# Redesigning a minibinder for a bacterial HTH domain-containing protein

The starting design is a helical minibinder of 68 residues, modelled against the helices and strands of a bacterial helix-turn-helix (HTH) domain-containing protein.

Target sequence: MNQQITKTSRILSVYHLFLHCEEVSYQEFTLNFGVSQRTALRDIRLLQQTGVLETRWDQARQAFVPVTLEPFPMEVQKNKTRQKYLEKLRRLCILMRRMGWEDYENGTNKVELYRALFPGIPDRTRQRDFKELEQLGYEVWYERGFEDEPGRWHYDIPSAYGLATIPGMRC

Starting binder sequence: SRREEELEEAVVQVIQENQRLTSSEIARILFEALQARGVSREEIERLFELFEGYPHAQFVLEAVLEMV

Folding the sequences together gives this model.
Amino acid sequence: MNQQITKTSRILSVYHLFLHCEEVSYQEFTLNFGVSQRTALRDIRLLQQTGVLETRWDQARQAFVPVTLEPFPMEVQKNKTRQKYLEKLRRLCILMRRMGWEDYENGTNKVELYRALFPGIPDRTRQRDFKELEQLGYEVWYERGFEDEPGRWHYDIPSAYGLATIPGMRC
Amino acid sequence: SRREEELEEAVVQVIQENQRLTSSEIARILFEALQARGVSREEIERLFELFEGYPHAQFVLEAVLEMV
């Protein structure tokens, strides 16, 4: 069993590639994740069903390209276990997208970001979600409080090439 | 078989006529076209294997398999 690449970490890494690359080729999936091409197609499909990725085929590039990375409604699943898993993937992908770049800088309290994004989610689930990101390679550190300010946890997103699951990967 | 050739042609036609659409949109269209022909899950799996080397078609067919 590949202890460094869980299914969840692999799917999140595929999402990370679409976030930072204009295209994602099949050879990159096979080389980076050690899975069949059909498994890679299923990973992309899961991200589609989760409502965090829509693609089209670019014939000139012979590759999938993102059409949107803006979240859209998740596909309803008949199986409750699968539904809950897709909800988890969706939260993690939304977090990854929002933590990286635009509205949230280094120094932003990521617990407050999480609560703003997912106001009905219990703290225990948040802690598990952050654990998943830590396993993916996010840097976790605690900033001590100063004077009357409380301390806070930071979860910094690595660059496209800094994920623990995709060392040295190029677009 | 003649049925598999007809189904293969249907897959190609749907993709060619809808190249501007997203992968999800093409999969929905193909699902409806195959459903109208009474296609079984097993037949779709065989189509998937027939389109080895054509990742766009295989992606669309994998999506269709999840709809049946």

The binder's helix 4 supplies much of the interface. Its F59 sits among target L41, I44, R45, Q48 and F64, its P55 and H56 lean on target W57, and its E62 and E66 pair with target arginines. From helix 3, binder E45, F48 and E49 meet target R38, while binder S23 and S24 hydrogen-bond to the target strand carrying E54 and T55.

Nothing here is measured: the structures are predicted, and every judgment of binding derives from them. Each variant is compared with its parent, the best design so far.

## 1. P55D+Q58V

With P55D+Q58V, predicted affinity falls sharply, and the parent stays. Binder P55 originally rests on target Y26 and W57, while Q58 only grazes target L41. The variant has no reliable placement, but a charge may be unwelcome beside those aromatic rings.

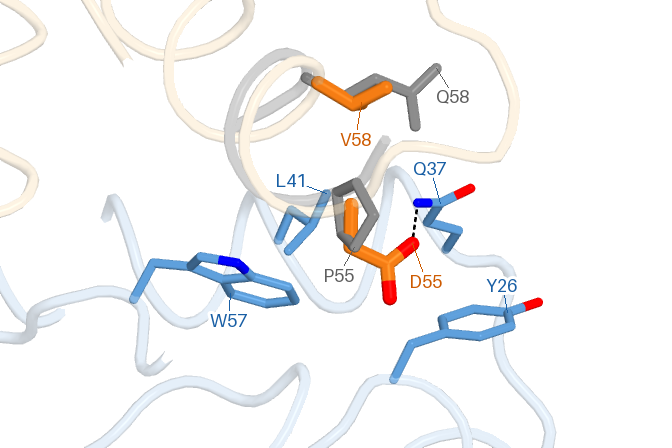
P55D+Q58V near target Y26, Q37, L41 and W57, with old side chains gray, new ones orange and target residues blue. Only one of the repeated predictions is pictured each time, with dashes for its possible hydrogen bonds; the discussion ignores those that don't recur across predictions.

## 2. L21G+A57L

L21G+A57L raises predicted affinity and becomes the parent. Binder position 21 brushes target R56 before and after, and position 57 makes no lasting contact. Binder S23 gains a backbone hydrogen bond to target E54, perhaps because glycine lets the preceding loop adjust, although neither change is tested alone.

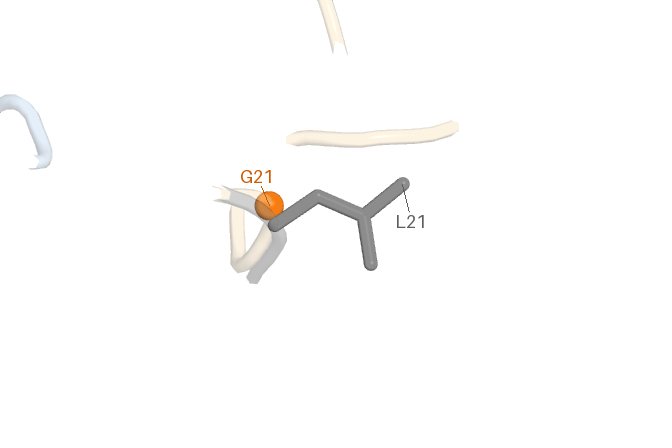
L21G, with no target residue near enough to draw.

## 3. P55V+F59W+E66Q+M67Q

Predicted affinity falls steeply for P55V+F59W+E66Q+M67Q, which is discarded. No dependable bound arrangement emerges. Tryptophan may crowd the site that binder F59 fills, and neutral glutamine cannot reproduce the salt bridge from binder E66 to target R45.

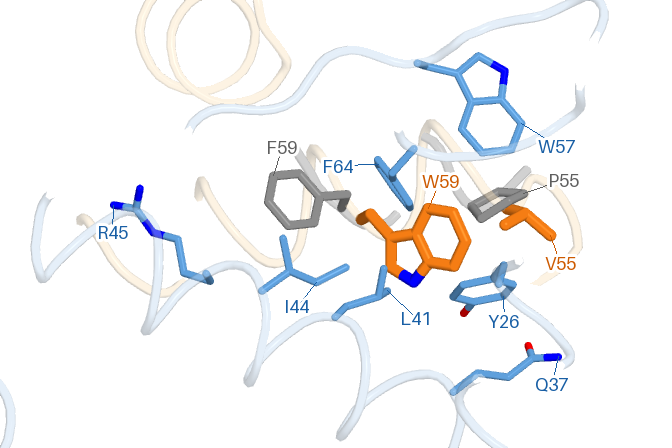
F59W and P55V laid onto the parent's pose, near target Y26, L41, I44, R45, W57 and F64.

## 4. Q13R+Y54E

Q13R+Y54E brings a rise in predicted affinity, and both changes carry forward. Neither binder position holds a steady contact with the target before or after, so the contacts do not explain the gain.

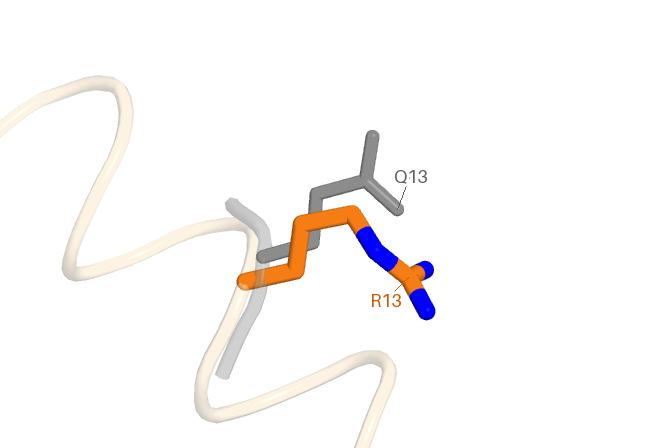
Q13R, with no target residue within drawing distance.

## 5. T22I+S23L+P55Y+E62W

For T22I+S23L+P55Y+E62W, predicted affinity falls far below that of the parent, which stays. Binder L23 keeps the backbone pairing with target T55 but loses serine's other hydrogen bonds, and binder W62 gives up salt bridges to target R38 and R42. Binder I22 and Y55 retain their packing partners, yet the pose shifts. A loosened hold on the strand plausibly contributes.

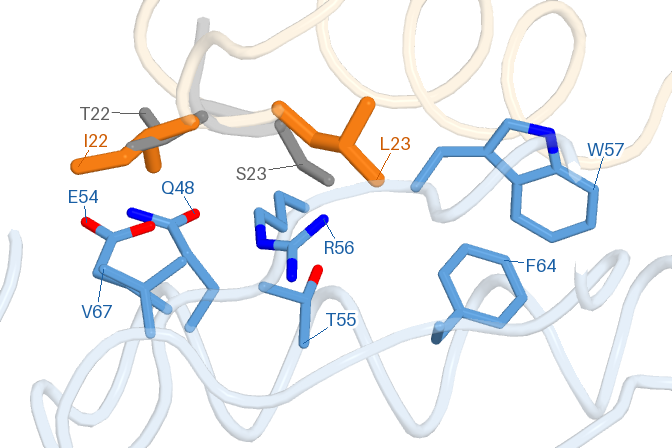
S23L and T22I beside target E54, T55, R56, F64 and V67.

## 6. E62V+E66I

E62V+E66I causes a large fall in predicted affinity and is dropped. Binder V62 lies against target L41 and R42, and binder I66 against target R42 and R45. This packing apparently cannot repay the simultaneous loss of both acids' salt bridges and the hydrogen bond to target Q49.

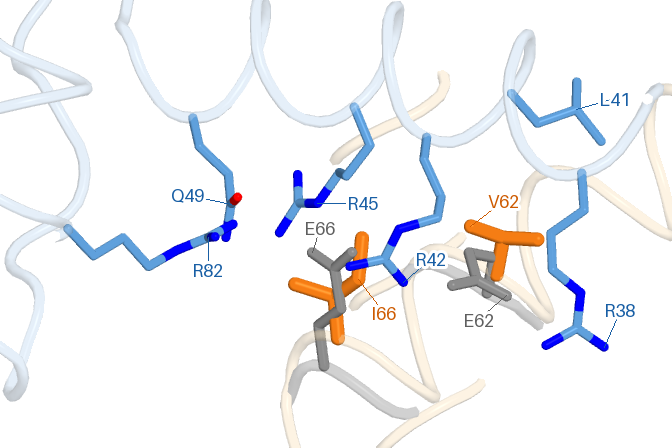
E66I and E62V among target R38, L41, R42, R45 and Q49.

## 7. H56Y+F59V+E62R+E66Q

Predicted affinity falls heavily with H56Y+F59V+E62R+E66Q, so the parent stands. The variant's position on the target is uncertain. Valine probably underfills the site of binder F59, while removing two acids and adding an arginine should suit the target's positive helix poorly.

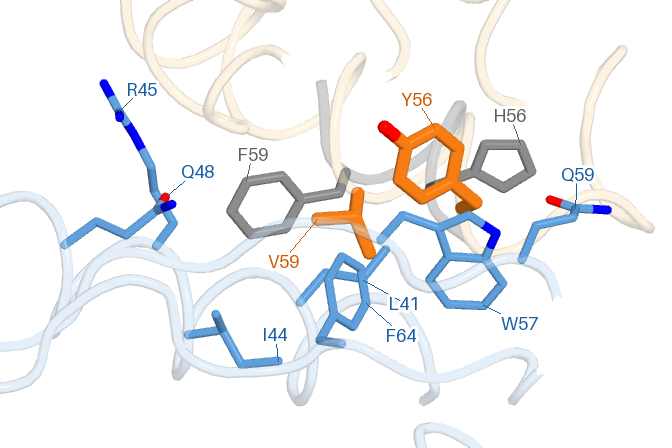
F59V and H56Y superimposed on the parent's pose, with target L41, I44, R45, W57 and F64.

## 8. F48S+E66F

F48S+E66F is set aside after a steep fall in predicted affinity. Binder S48 scarcely reaches target R38, where phenylalanine covered both R38 and L41. Binder F66 still touches target R45 and Q49, but without a salt bridge or hydrogen bond. New contacts from binder Q58 seem insufficient compensation.

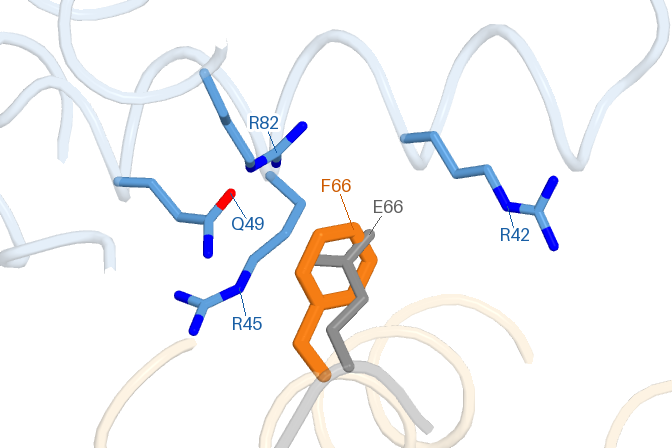
E66F beside target R42, R45, Q49 and R82.

## 9. A63S+E66D

Predicted affinity rises with A63S+E66D, making this the parent. Binder S63 rests on target R45 as alanine did, and D66 preserves the salt bridge to target R45 and hydrogen bond to Q49. The shorter acid may sacrifice less freedom on binding, but the unchanged contacts leave the cause open.

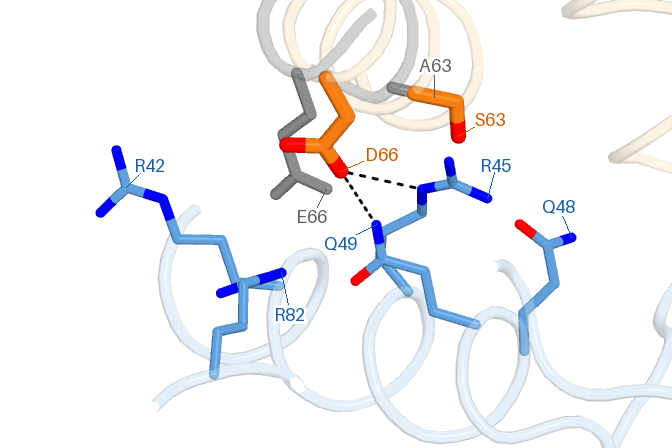
E66D and A63S near target R42, R45, Q48 and Q49.

## 10. F48I+E49D

With F48I+E49D, predicted affinity falls, and neither change is kept. Binder I48 retains contact with target R38 but loses L41, while binder D49 only skims that arginine. Isoleucine may lack the reach of the aromatic ring.

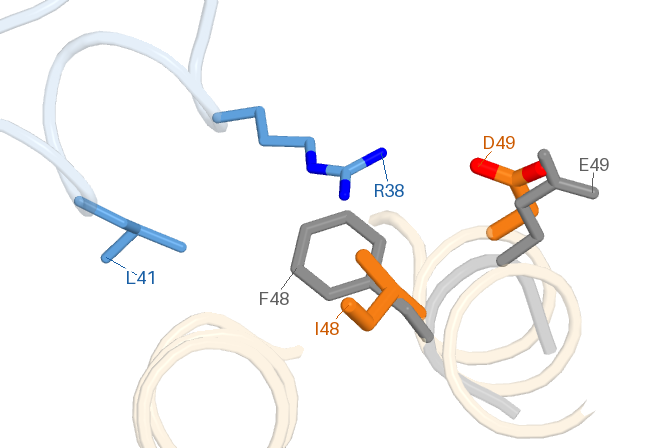
F48I+E49D beside target R38 and L41.

## 11. F48I+H56Y

F48I+H56Y lowers predicted affinity, leaving the parent in place. Binder Y56 extends its packing from target W57 to F64, but binder I48 makes no steady contact, and salt bridges from binder E45 to target R38 and binder E62 to target R42 disappear. F48I, shared with the previous variant, is the likelier cause.

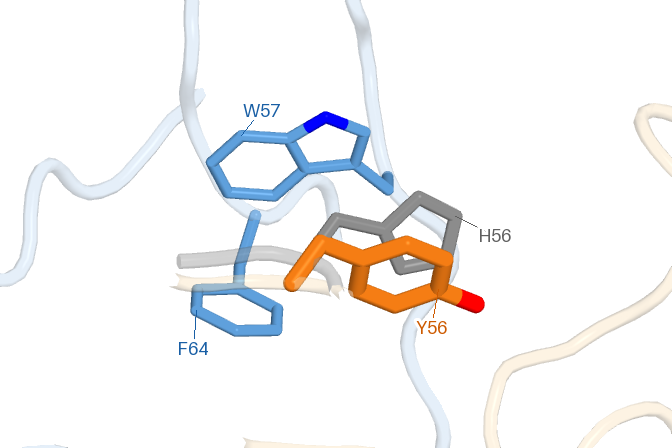
H56Y beside target W57 and F64.

## 12. E62K+S63T

Predicted affinity falls for E62K+S63T, which is not retained. Binder K62 still touches target R42, but the salt bridges to R38 and R42 are gone, and like charges probably repel. Binder T63 keeps serine's contact with target R45.

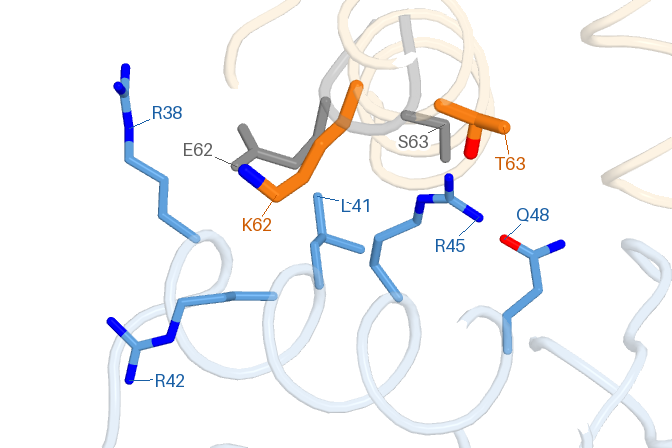
E62K+S63T among target R38, L41, R42, R45 and Q48.

## 13. F48D+F59Y

F48D+F59Y produces a large fall in predicted affinity and is rejected. Binder D48 trades packing for a salt bridge to target R38, and Y59 loses contact with target L41. Binder S23 and S24 also lose hydrogen bonds to target T55 and Q48. Tyrosine's hydroxyl may fit poorly in this largely nonpolar site.

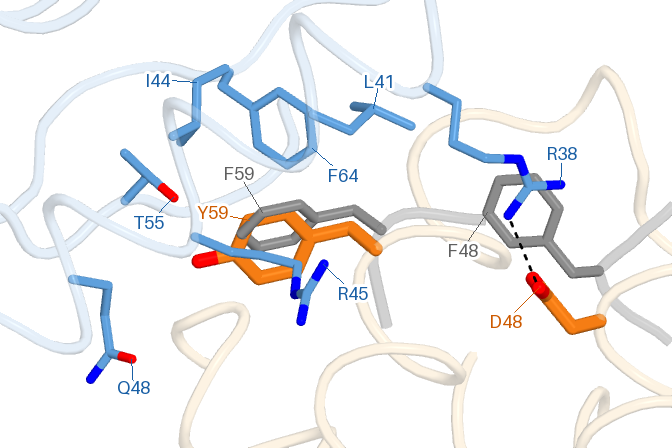
F59Y and F48D with target R38, L41, I44, R45, T55 and F64.

## 14. S24P+F48Y

With S24P+F48Y, predicted affinity falls sharply, and the parent remains. The model finds no convincing placement. Proline lacks both serine's hydroxyl and its backbone NH, so it probably disrupts the hydrogen bonds from binder S24 to target Q48 and E54. The part played by F48Y is unresolved.

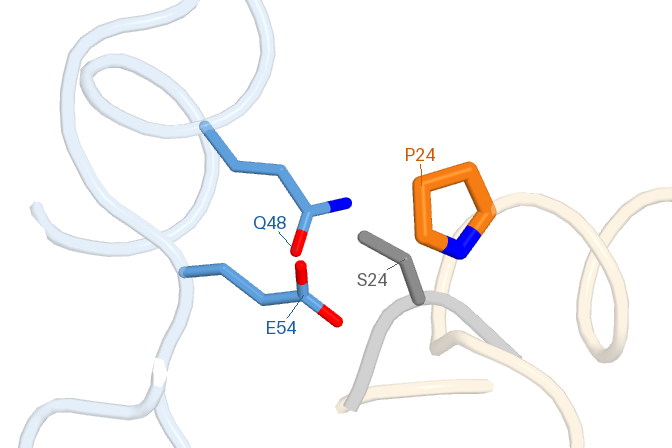
S24P beside target Q48 and E54.

## 15. S24H+F48W+F59L+D66K

Predicted affinity falls greatly for S24H+F48W+F59L+D66K, and the variant is discarded. Without a trustworthy complex, the cause is uncertain. The changes replace a hydrogen-bonding serine, reshape both packing phenylalanines and reverse the charge facing target R45.

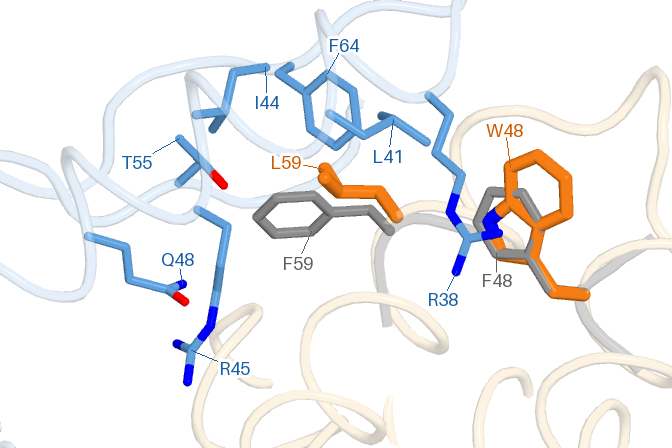
F59L and F48W laid onto the parent's pose, near target R38, L41, I44, R45 and F64.

## 16. T22S+H56F

T22S+H56F leaves predicted affinity about level, so the parent is kept. Binder S22 loses target V67, whereas binder F56 adds target F64 to its contact with W57. Binder S23 also gains hydrogen bonds to target Q48 and E54. The gains and the loss may cancel.

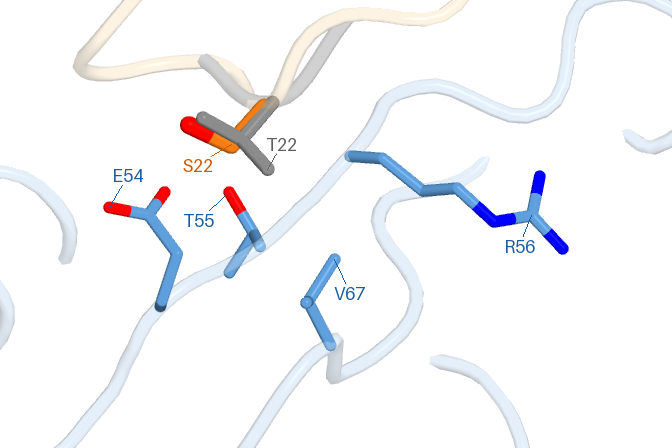
T22S near target E54, T55, R56 and V67.

## 17. R20G+P55G+H56Y+E62I

Predicted affinity rises with R20G+P55G+H56Y+E62I, and all four changes carry forward. Binder G20 grazes target R56, G55 exchanges proline's packing for a backbone hydrogen bond to target Y26, and Y56 spans target W57 and F64. Binder I62 gives up salt bridges to lie against target L41 and R45.

No single change can take the credit, but an acid at binder position 62 is evidently dispensable here. Unlike variant 6, this one retains an acid at 66, which may make the exchange affordable.

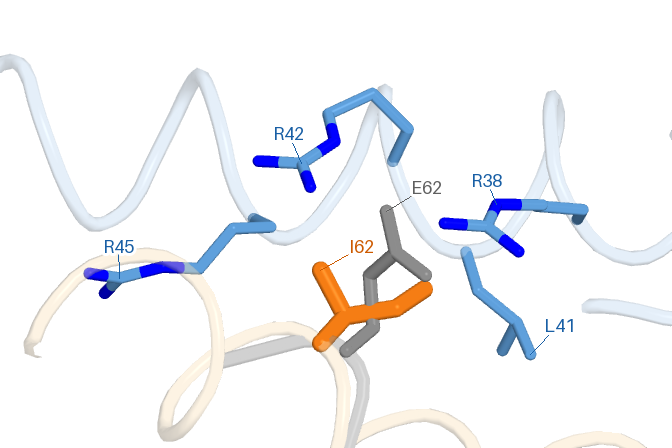
E62I among target R38, L41, R42 and R45.

## 18. G55L+F59H

G55L+F59H sends predicted affinity steeply down and is dropped. Binder L55 packs broadly but loses the backbone hydrogen bond to target Y26. Binder H59 keeps phenylalanine's neighbors and adds hydrogen bonds to target Q48 and the L41 backbone, while binder S24 loses its bond to Q48. The cost of burying polar histidine may outweigh the added contacts.

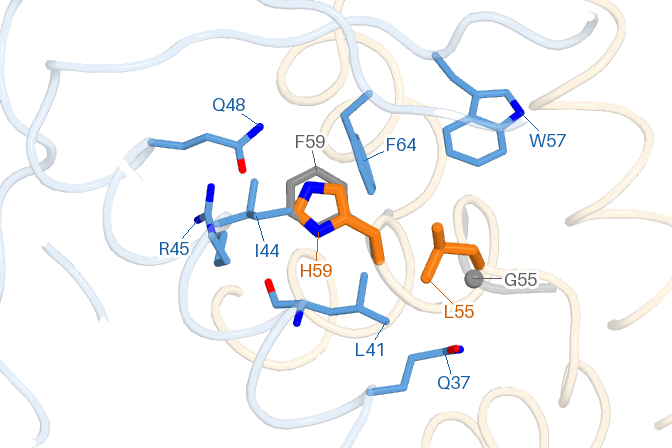
F59H and G55L with target Q37, L41, I44, R45, Q48, W57 and F64.

## 19. R2E+S23D+G55P+I62S

For R2E+S23D+G55P+I62S, predicted affinity falls a long way, and the parent stands. Binder S62 loses isoleucine's packing, and P55 touches target Y26 without the hydrogen bond. Binder D23 rearranges the strand contacts, losing target E54 and reaching the W57 backbone. Any of these could contribute, while binder position 2 makes no steady contact in either form.

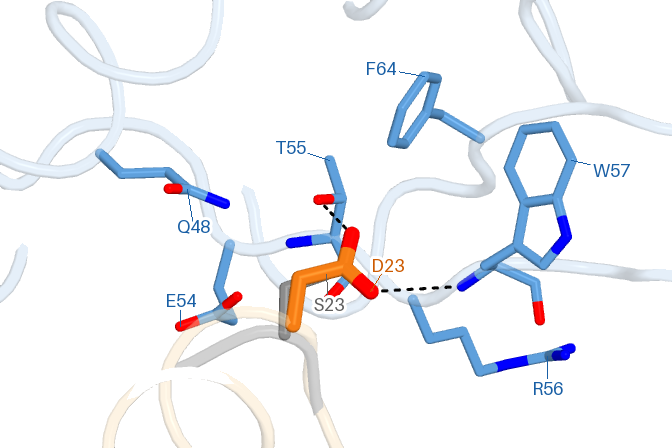
S23D beside target Q48, E54, T55, R56 and W57.

## The final design and what the target favors

Variant 17 is the best design overall, with predicted affinity far above the start and a confidently modelled interface. It carries Q13R+R20G+L21G+Y54E+P55G+H56Y+A57L+E62I+A63S+E66D.

Final binder sequence: SRREEELEEAVVRVIQENQGGTSSEIARILFEALQARGVSREEIERLFELFEGEGYLQFVLISVLDMV

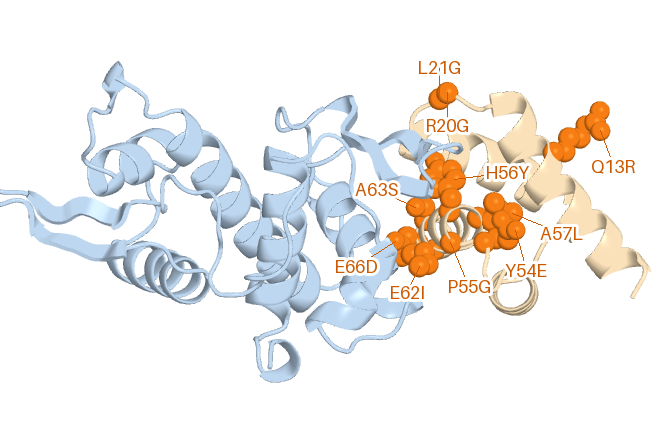
The final complex, with the target pale blue, the binder pale orange and side chains that differ from the start as orange spheres.

The predictions favor phenylalanine at binder position 59, seated among target L41, I44, R45 and F64. They also favor small, hydrogen-bonding serines at binder positions 23 and 24, which hold target Q48, E54 and T55, and an acid at binder position 66, where aspartate finally pairs with target R42 and R45 and bonds to Q49. Binder F48 and E45 support these anchors at target R38.

Around them, the preferred combination has glycine at binder position 55 bonding to target Y26, an aromatic ring at 56 across target W57 and F64, a small residue at 63, and isoleucine at 62 against target L41 and R45. Glutamate also serves at 62, through salt bridges.

Because every variant combines changes, these preferences remain inferences. The predictions argue against replacing either anchoring phenylalanine, putting bulky residues, charge or proline in place of the paired serines, removing the acid at binder position 66, or presenting positive side chains to the target's arginines.